Nanobody mutations at the surface of NifX

The target was the nitrogen fixation protein NifX from Caenispirillum bisanense: MKIALATQDCTRVDAHFGWAAHFMLYDVTPDGARFLRLVRFRGPLAADGDASKLAPKLRALRGCRLVLASAVGLEARAHLRRMDVEPVTALAGAPVDAALGALRDTLRRRPPPWLRRALQSERRRPPP

The starting binder was this nanobody: QVQLQESGGGLVQAGGSLRLSCAASGQTSSLDYMGWFRQAPGKEREFVALISLSSGNAYYADSVQGRFTISRDNAETTVYLQMNSLKPEDTAVYYCAALEGLFGTRPDGTVYWGQGTQVTVSS

Predicted structure:
């Protein structure tokens, strides 16, 4: 399952979705988390939060099922819902390793039904 | 509902140790994680430590790694934070947190907070 972590300095889940300096992308399974790539964003502080400033961030989430951030605004949530990307804010401020570990623990125990369906879809896709 | 009761805060000299406790009561069977956050004056609340109530796996902020240890007592639904080699920058109000799960962004909330306990580290 592909996920993104919104981070300012690549150490913690400490960025607001709209103001994130970086997304760290991972492929997460119950057995591990594999780093895929770092996406860097340039730009001013997002005072207005308009869709044109969100477009690069939404494009970077293509193929992701989750985005972990410290906060996500209502407009961004609406866009994420249309893309089937679930925002997770319960781990705001946590180190990247802690967030990945907690997510893996959840996947091992009993993921919610919507996530279980997403994981089943990932299994049907042949590896590259 | 879940209620959290913290204890163990206080004043200590740099290099010293404190042990914080947080007891959860109420409907605790729904809890997945417990942990600690802290807030210094004029700063935002920051993550300190988290432990899985099911697996016992523990996670730490980089600033406390190797100095702080979180542990659990599932029979009492209680977590402890052993804080060693304390520094003046560890001075903060420490809040216990309990999480019912990682998902859900709704006002119903998946996070319960304690009232906080003051930790003061003098130089």
């Amino acid at each position: 399952m592909k996920i993104a972590l919104a981070t300012q300095d690549c150490t913690r889940v400490d960025a607001h979705f709209g103001w994130a300096a970086h997304f760290m992308l991972y492929d997460v399974t119950p057995d591990g988390a594999r780093f895929l790539r770092l996406v860097r964003f340039r730009g001013p502080l997002a005072a207005d939060g308009d869709a044109s400033k969100l477009a690069p961030k939404l494009r970077a989430l293509r193929g992701c099922r989750l985005v972990l951030a410290s906060a996500v605004g209502l407009e961004a949530r609406a866009h994420l819902r249309r893309m089937d990307v679930e925002p997770v804010t319960a781990l705001a401020g946590a180190p990247v390793d802690a967030a990945l570990g907690a997510l893996r623990d959840t996947l091992r125990r009993r993921p919610p039904p919507w996530l279980r369906r997403a994981l089943q879809s990932e299994r049907r896709r042949p590896p590259p | 509902q879940v209620q959290l009761q913290e204890s163990g805060g206080g004043l200590v000299q740099a290099g010293g140790s404190l042990r914080l406790s947080c007891a959860a009561s109420g409907q605790t069977s729904s809890l997945d994680y417990m942990g600690w956050f802290r807030q210094a004056p004029g700063k935002e609340r920051e993550f300190v430590a988290l432990i899985s109530l099911s697996s016992g796996n523990a996670y730490y902020a980089d600033s406390v790694q190797g100095r702080f240890t979180i542990s659990r007592d599932n029979a009492e639904t209680t977590v402890y934070l052993q804080m060693n080699s304390l520094k003046p920058e560890d001075t903060a109000v420490y809040y216990c947190a309990a999480l019912e799960g990682l998902f859900g962004t709704r006002p119903d909330g998946t996070v319960y907070w304690g009232q906080g306990t003051q930790v003061t580290v003098s130089s």

The site centred on the NifX helix from Asp97 to Arg109, with nearby loops and strands. Initially, binder Asp32 in CDR1 formed a salt bridge with target Arg109, while binder Tyr33 and CDR2's Tyr59 lay against the helix. Framework Phe47 covered target Gly93 to Pro95. In CDR3, Leu102 met target Leu91 and Ala102, and Phe103 occupied a hydrophobic patch around target Leu66 and Leu103.

Every structure and outcome here came from computation, and none from experiment. Numbering runs sequentially along each chain, without an antibody scheme. All mutations were in the binder, and each variant was compared with the parent sequence, the best design up to that point.

1. Leu50Tyr with Leu102Ser scored far below the starting sequence, and no reliable complex emerged. Binder Leu50 had grazed target Leu91, against which binder Leu102 also packed. A small polar serine may have left that surface uncovered, although the bulky tyrosine could also have been responsible.

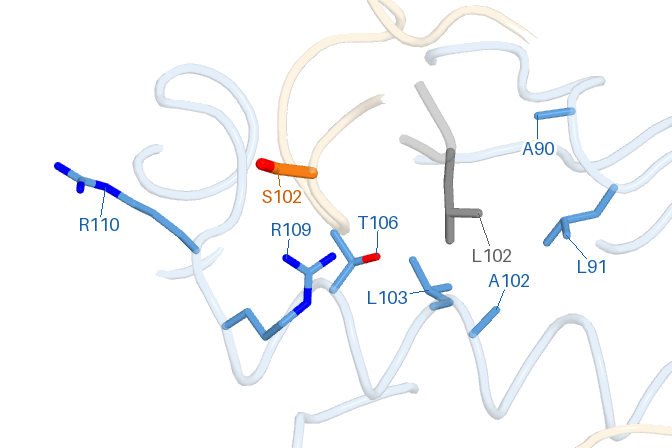
Leu102Ser overlaid on the parent's pose, with the old side chain gray, the new one orange and target residues, including Leu91 and Ala102, blue. The close-ups each come from a single predicted structure, whose polar contacts are dashed; some don't hold up in repeat predictions, and the text doesn't count them.

2. Tyr59Trp with Gly101Ser was expected to help greatly, and this variant became the parent sequence. Tryptophan gave up a hydrogen bond to the target Gly101 backbone but extended its packing to target Ala102 and Asp105. Binder Ser101 made no lasting contact, so the broader ring was the likelier, though unproven, cause.

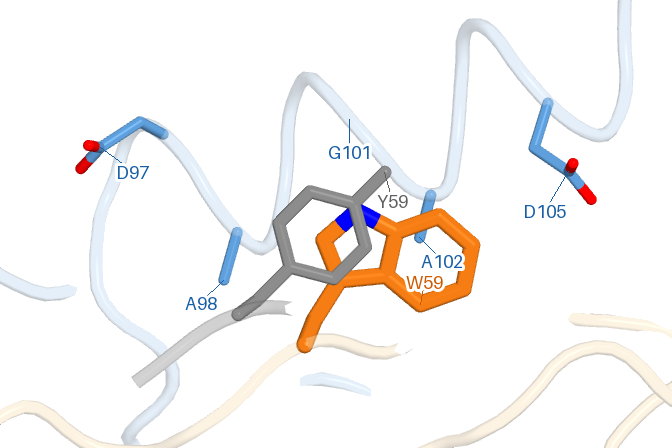
Tyr59Trp beside target Ala98, Gly101, Ala102 and Asp105.

3. Tyr33His, Phe103Ile and Asp108Glu scored about level with the parent sequence and were not kept. Histidine lost tyrosine's hydrogen bonds to the helix, isoleucine stayed in the hydrophobic patch, and glutamate formed a salt bridge with target Arg77. Gains and losses may have cancelled.

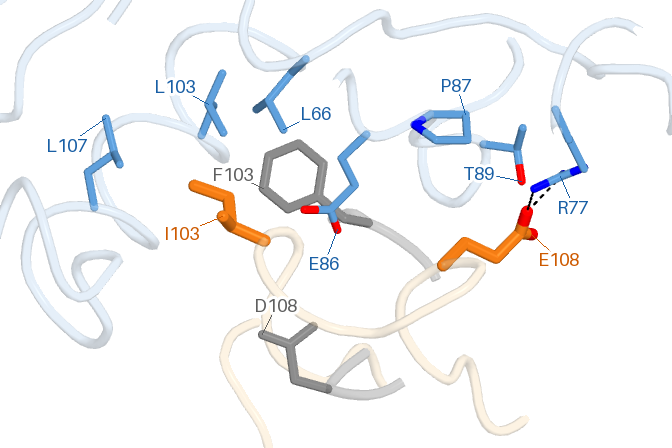
Phe103Ile and Asp108Glu near target Leu66, Arg77 and Leu103, with the old binder overlaid on the new pose.

4. Asp32Tyr, Tyr33His and Phe103Ile scored above the parent sequence and were carried forward. Binder Tyr32 replaced the salt bridge with packing against target Thr106 and Arg109. As in variant 3, isoleucine reached target Leu107, and the binder Gly104 backbone bonded to target Glu86. The comparison suggested a benefit from the ring at 32, although the two variants also differed at 108.

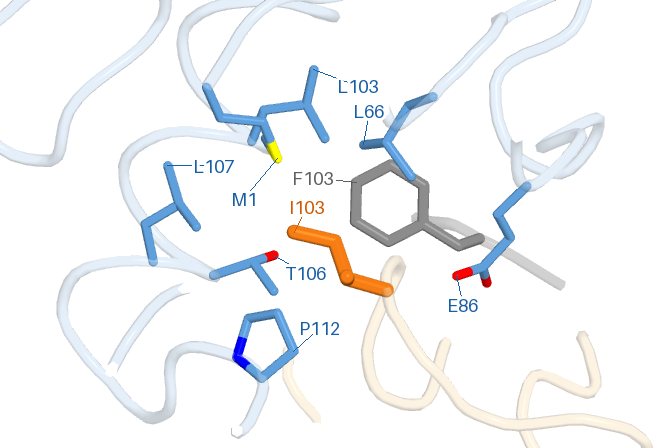
Phe103Ile near target Leu66, Leu103 and Leu107, with the old binder overlaid on the new pose.

5. Tyr32Val, Gly104His and Arg106Trp were expected to hurt. Valine touched target Asp105 in place of Thr106, the backbone bond to target Glu86 disappeared, and tryptophan found no stable partner. Losing either the ring or the flexible glycine could have explained the decline.

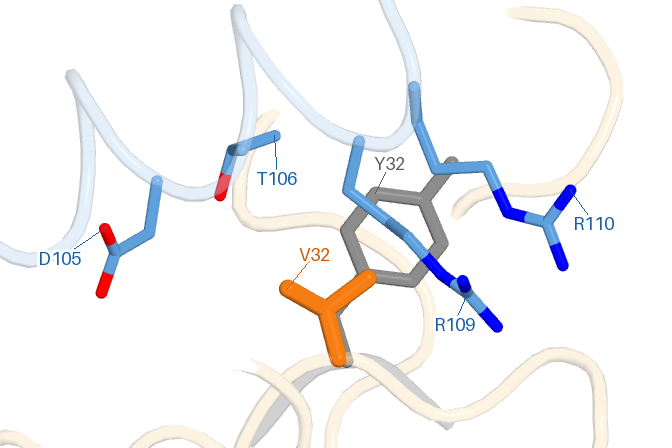
Tyr32Val beside target Asp105, Thr106 and Arg109.

6. His33Val, Asn57His and Leu102Asn scored far below the parent sequence. The binder could not be placed reliably, leaving its new contacts unknown. Binder Leu102 had rested on target Leu91, Ala102 and Leu103, a nonpolar surface probably ill suited to an amide.

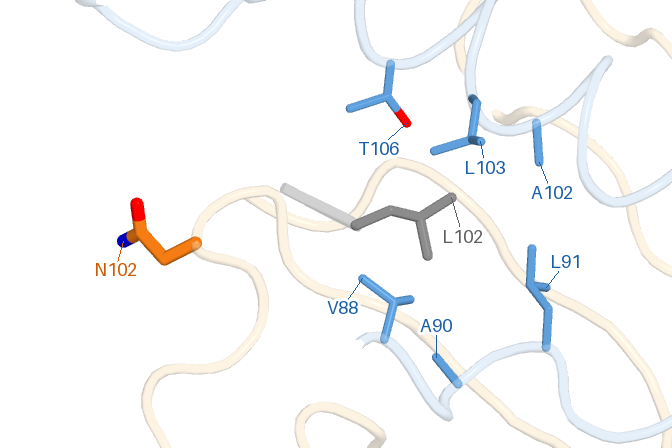
Leu102Asn overlaid on the parent's pose, near target Leu91, Ala102 and Leu103.

7. Tyr32Phe, Ser52Gly and Asp108Gln were expected to help, and all three entered the parent sequence. Phenylalanine kept the ring's contacts and added target Arg110. Glycine gave up serine's hydrogen bond to target Asp105, but binder Asn57 gained one there, and binder Ser54 bonded to target Arg109, perhaps because CDR2 could settle differently. Binder Gln108 made no persistent contact.

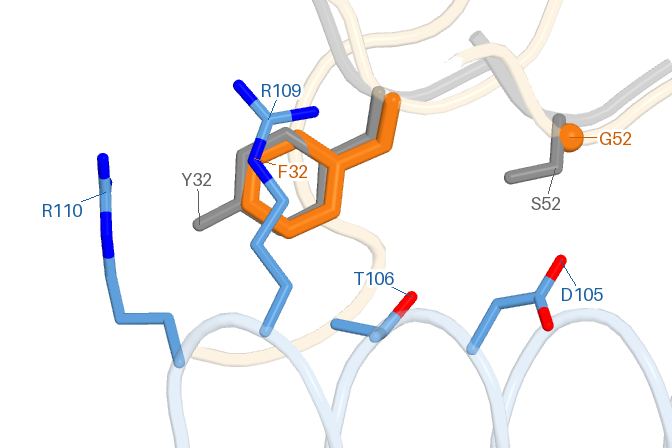
Tyr32Phe and Ser52Gly beside target Asp105, Arg109 and Arg110.

8. Leu50Phe, Ser101Asp and Gly104Asp scored far below the new parent sequence. Phenylalanine packed against target Leu91, and binder Asp101 paired with target Arg110. However, hydrogen bonds to target Glu86 and Arg109 vanished, apparently outweighing those additions.

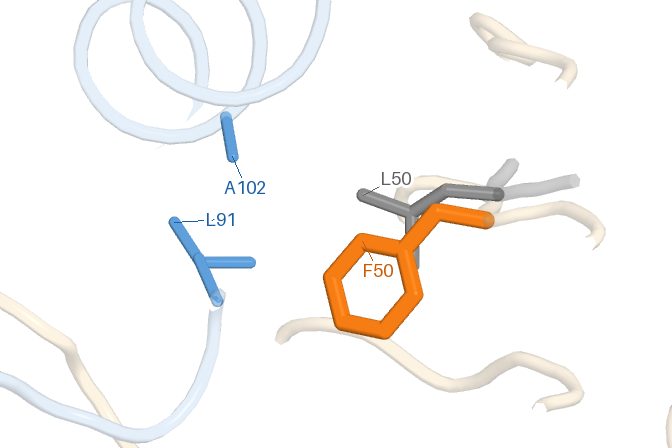
Leu50Phe beside target Leu91 and Ala102.

9. Leu50Tyr with Gly104Pro was expected to hurt greatly. Tyrosine engaged target Leu91 and the Ala90 backbone, but the bond to target Glu86 was lost, consistent with proline's lack of a backbone NH. CDR1 also lost its backbone bonds to target Arg109.

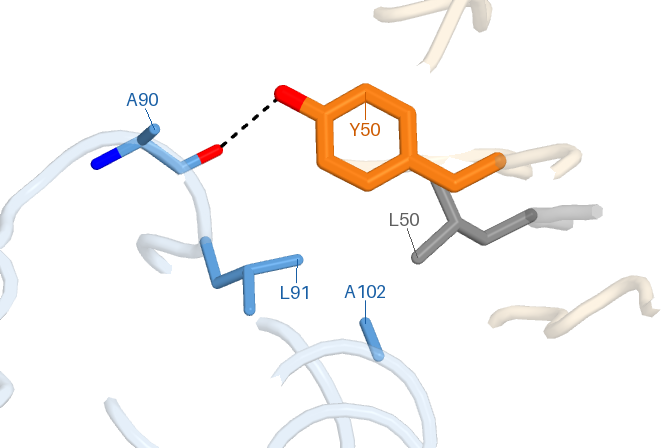
Leu50Tyr beside target Ala90, Leu91 and Ala102.

10. Leu50Ala, Leu102Met and Gly104Ser fell far below the parent sequence, with no dependable binding arrangement. Both leucines had touched target Leu91 and Ala102. Methionine preserved nonpolar character, so its shape, the shorter alanine or the loss of glycine may have mattered.

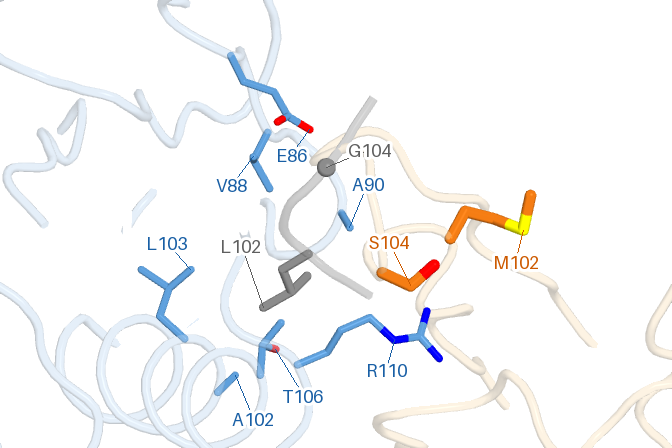
Leu102Met and Gly104Ser overlaid on the parent's pose, near target Glu86, Ala102 and Leu103.

11. Phe32Leu, Leu99Ala and Val111Ala scored below the parent sequence. Leucine retained phenylalanine's partners, although CDR1's backbone bonds to target Arg109 were lost. The alanines seemed too short to replace binder Leu99 and Val111 against the target loop around Ala90.

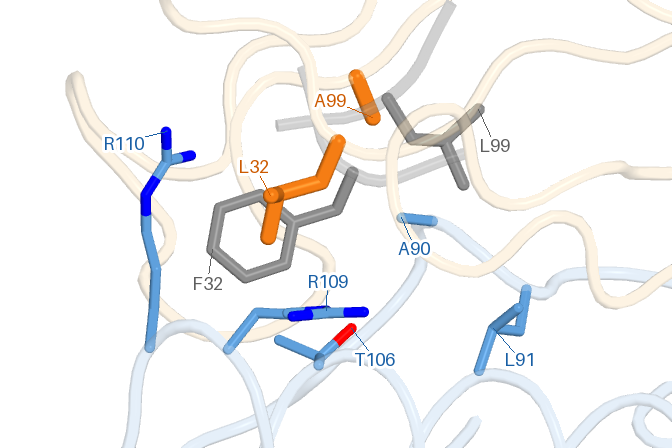
Phe32Leu and Leu99Ala with target Ala90, Leu91, Thr106 and Arg109.

12. Phe32Trp with Gly104Ala was expected to hurt. The larger ring exchanged target Arg110 for Asp105, and backbone bonds to target Arg109 and Glu86 disappeared. Even a methyl group at binder position 104 may have disturbed the loop, though its effect was not isolated.

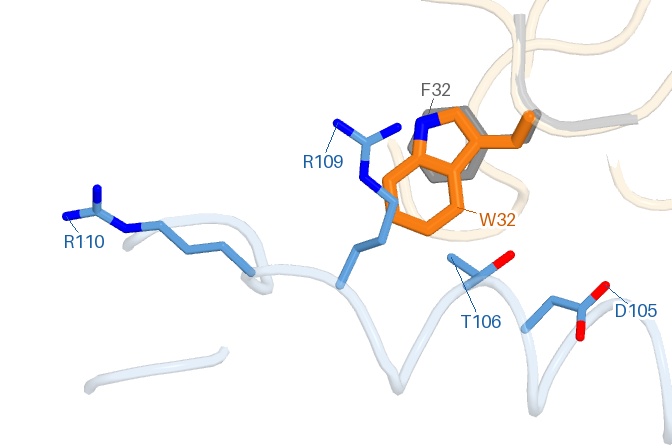
Phe32Trp beside target Asp105, Thr106, Arg109 and Arg110.

13. Ser55Thr, Trp59Pro and Leu102Asp scored far below the parent sequence and yielded no trustworthy complex. Proline removed the ring that had covered target Asp97, Ala98 and Gly101, while aspartate introduced charge at a hydrophobic contact. Either could have been costly.

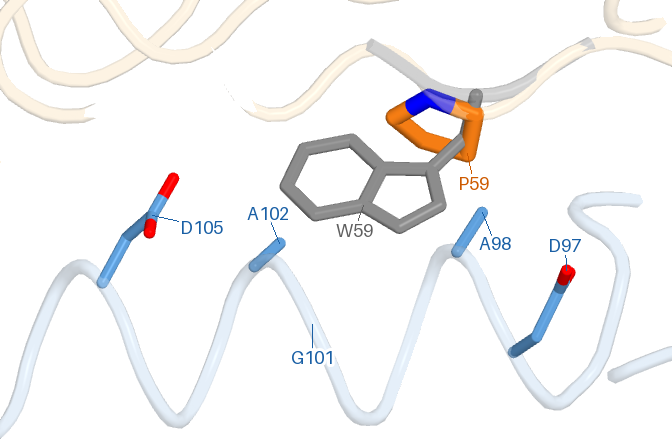
Trp59Pro overlaid on the parent's pose, near target Asp97, Ala98 and Gly101.

14. Ser29Thr, Leu50Gly and Ser55Leu were expected to hurt severely, and the binder's placement became uncertain. Leucine could not reproduce serine's side-chain hydrogen bonding to target Asp105, and glycine may have left a cavity near target Leu91.

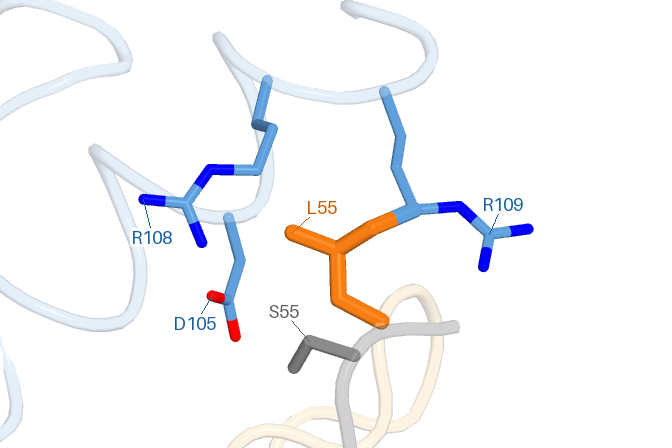
Ser55Leu with target Asp105, Arg108 and Arg109.

15. With Phe32Lys, Leu102Phe and Gly104Asn, the binder scored far below the parent sequence. The new phenylalanine additionally reached target Val88, but neither lysine nor asparagine held a contact. Target Arg109 and Arg110 may have repelled the lysine.

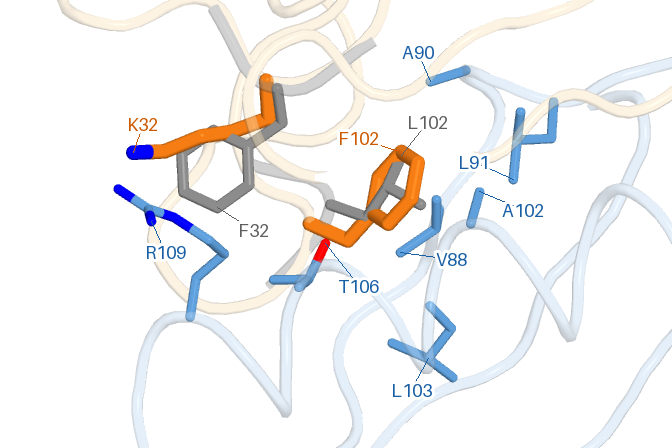
Leu102Phe and Phe32Lys with target Val88, Leu91, Thr106 and Arg109.

16. Phe32Ala, Trp59Tyr and Ile103Phe were expected to hurt greatly. Alanine lost the packing around target Arg109, while tyrosine traded contact with target Asp97 for hydrogen bonds. Binder Phe103 kept isoleucine's partners, but the neighbouring backbone bond to target Glu86 disappeared. The missing ring at 32 was one plausible cause.

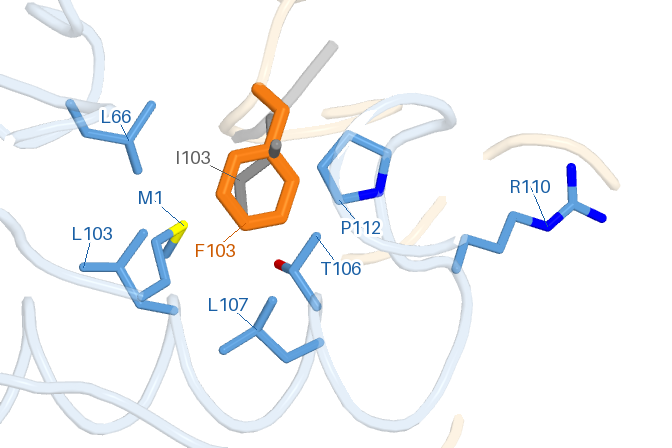
Ile103Phe among target Met1, Leu66, Leu103, Leu107 and Pro112.

17. Ser29Asp, Gly52Tyr and Ser54Met scored far below the parent sequence. Aspartate kept the backbone bond to target Arg109, whereas methionine replaced a hydrogen bond there with packing. Tyrosine lay against target Asp105 and may have displaced binder Ser55 and Asn57, which both lost their bonds to it.

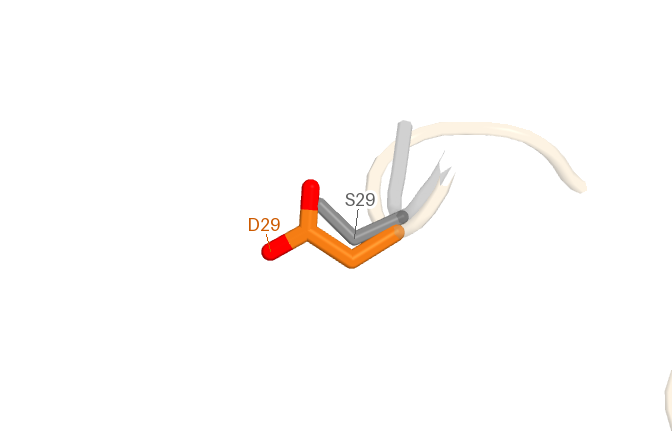
Ser29Asp, with no target residue near enough to be drawn.

18. Phe32Leu, His33Arg and Leu99Met were expected to hurt severely, and no convincing complex formed in the prediction. Binder His33 had fitted against target Ala102 and bonded to Asp105. Arginine may have been too long there, but no new contacts were available to test that idea.

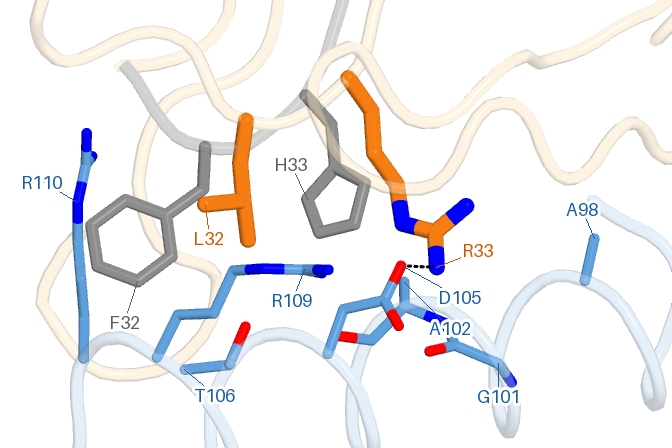
His33Arg and Phe32Leu overlaid on the parent's pose, near target Ala102, Asp105 and Arg109.

The best design was variant 7, which scored far above the start and had a confidently predicted interface. It carried Asp32Phe, Tyr33His, Ser52Gly, Tyr59Trp, Gly101Ser, Phe103Ile and Asp108Gln: QVQLQESGGGLVQAGGSLRLSCAASGQTSSLFHMGWFRQAPGKEREFVALIGLSSGNAWYADSVQGRFTISRDNAETTVYLQMNSLKPEDTAVYYCAALESLIGTRPQGTVYWGQGTQVTVSS

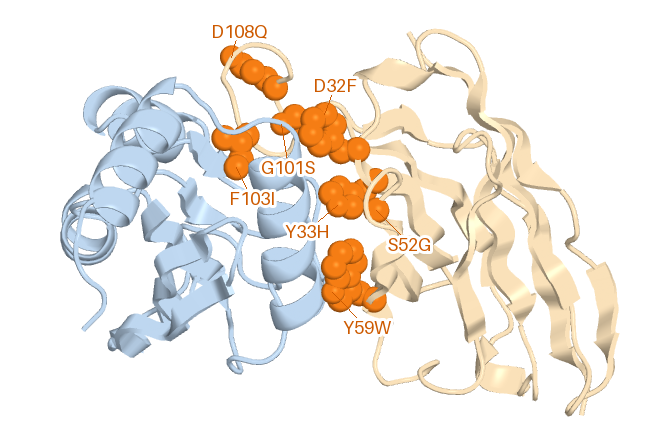
The final complex, with NifX pale blue, the binder pale orange and side chains differing from the start as orange spheres.

Overall, the predictions favored a binder with aromatic rings at both ends of the NifX helix: Trp59 over target Ala98 and Gly101, and Phe32 against target Thr106, Arg109 and Arg110. They favored aliphatic side chains in CDR3, with Leu102 and Ile103 on the hydrophobic surface and Leu99 and Val111 beside target Ala90. Compact polar residues completed the modelled interface, as binder His33, Ser55 and Asn57 bonded to target Asp105, while binder Ser54 and the CDR1 backbone held target Arg109. Glycine appeared to suit binder positions 52 and 104, the latter bonding through its backbone to target Glu86.

The predictions disfavored every variant that replaced binder Leu50, Leu102 or Gly104, as well as those with a small or positive residue at 32 or a bulky one at 52. Because mutations always came in groups, these preferences remained inferences. Added salt bridges or extra packing did not ensure better predicted binding, especially when existing backbone hydrogen bonds were lost.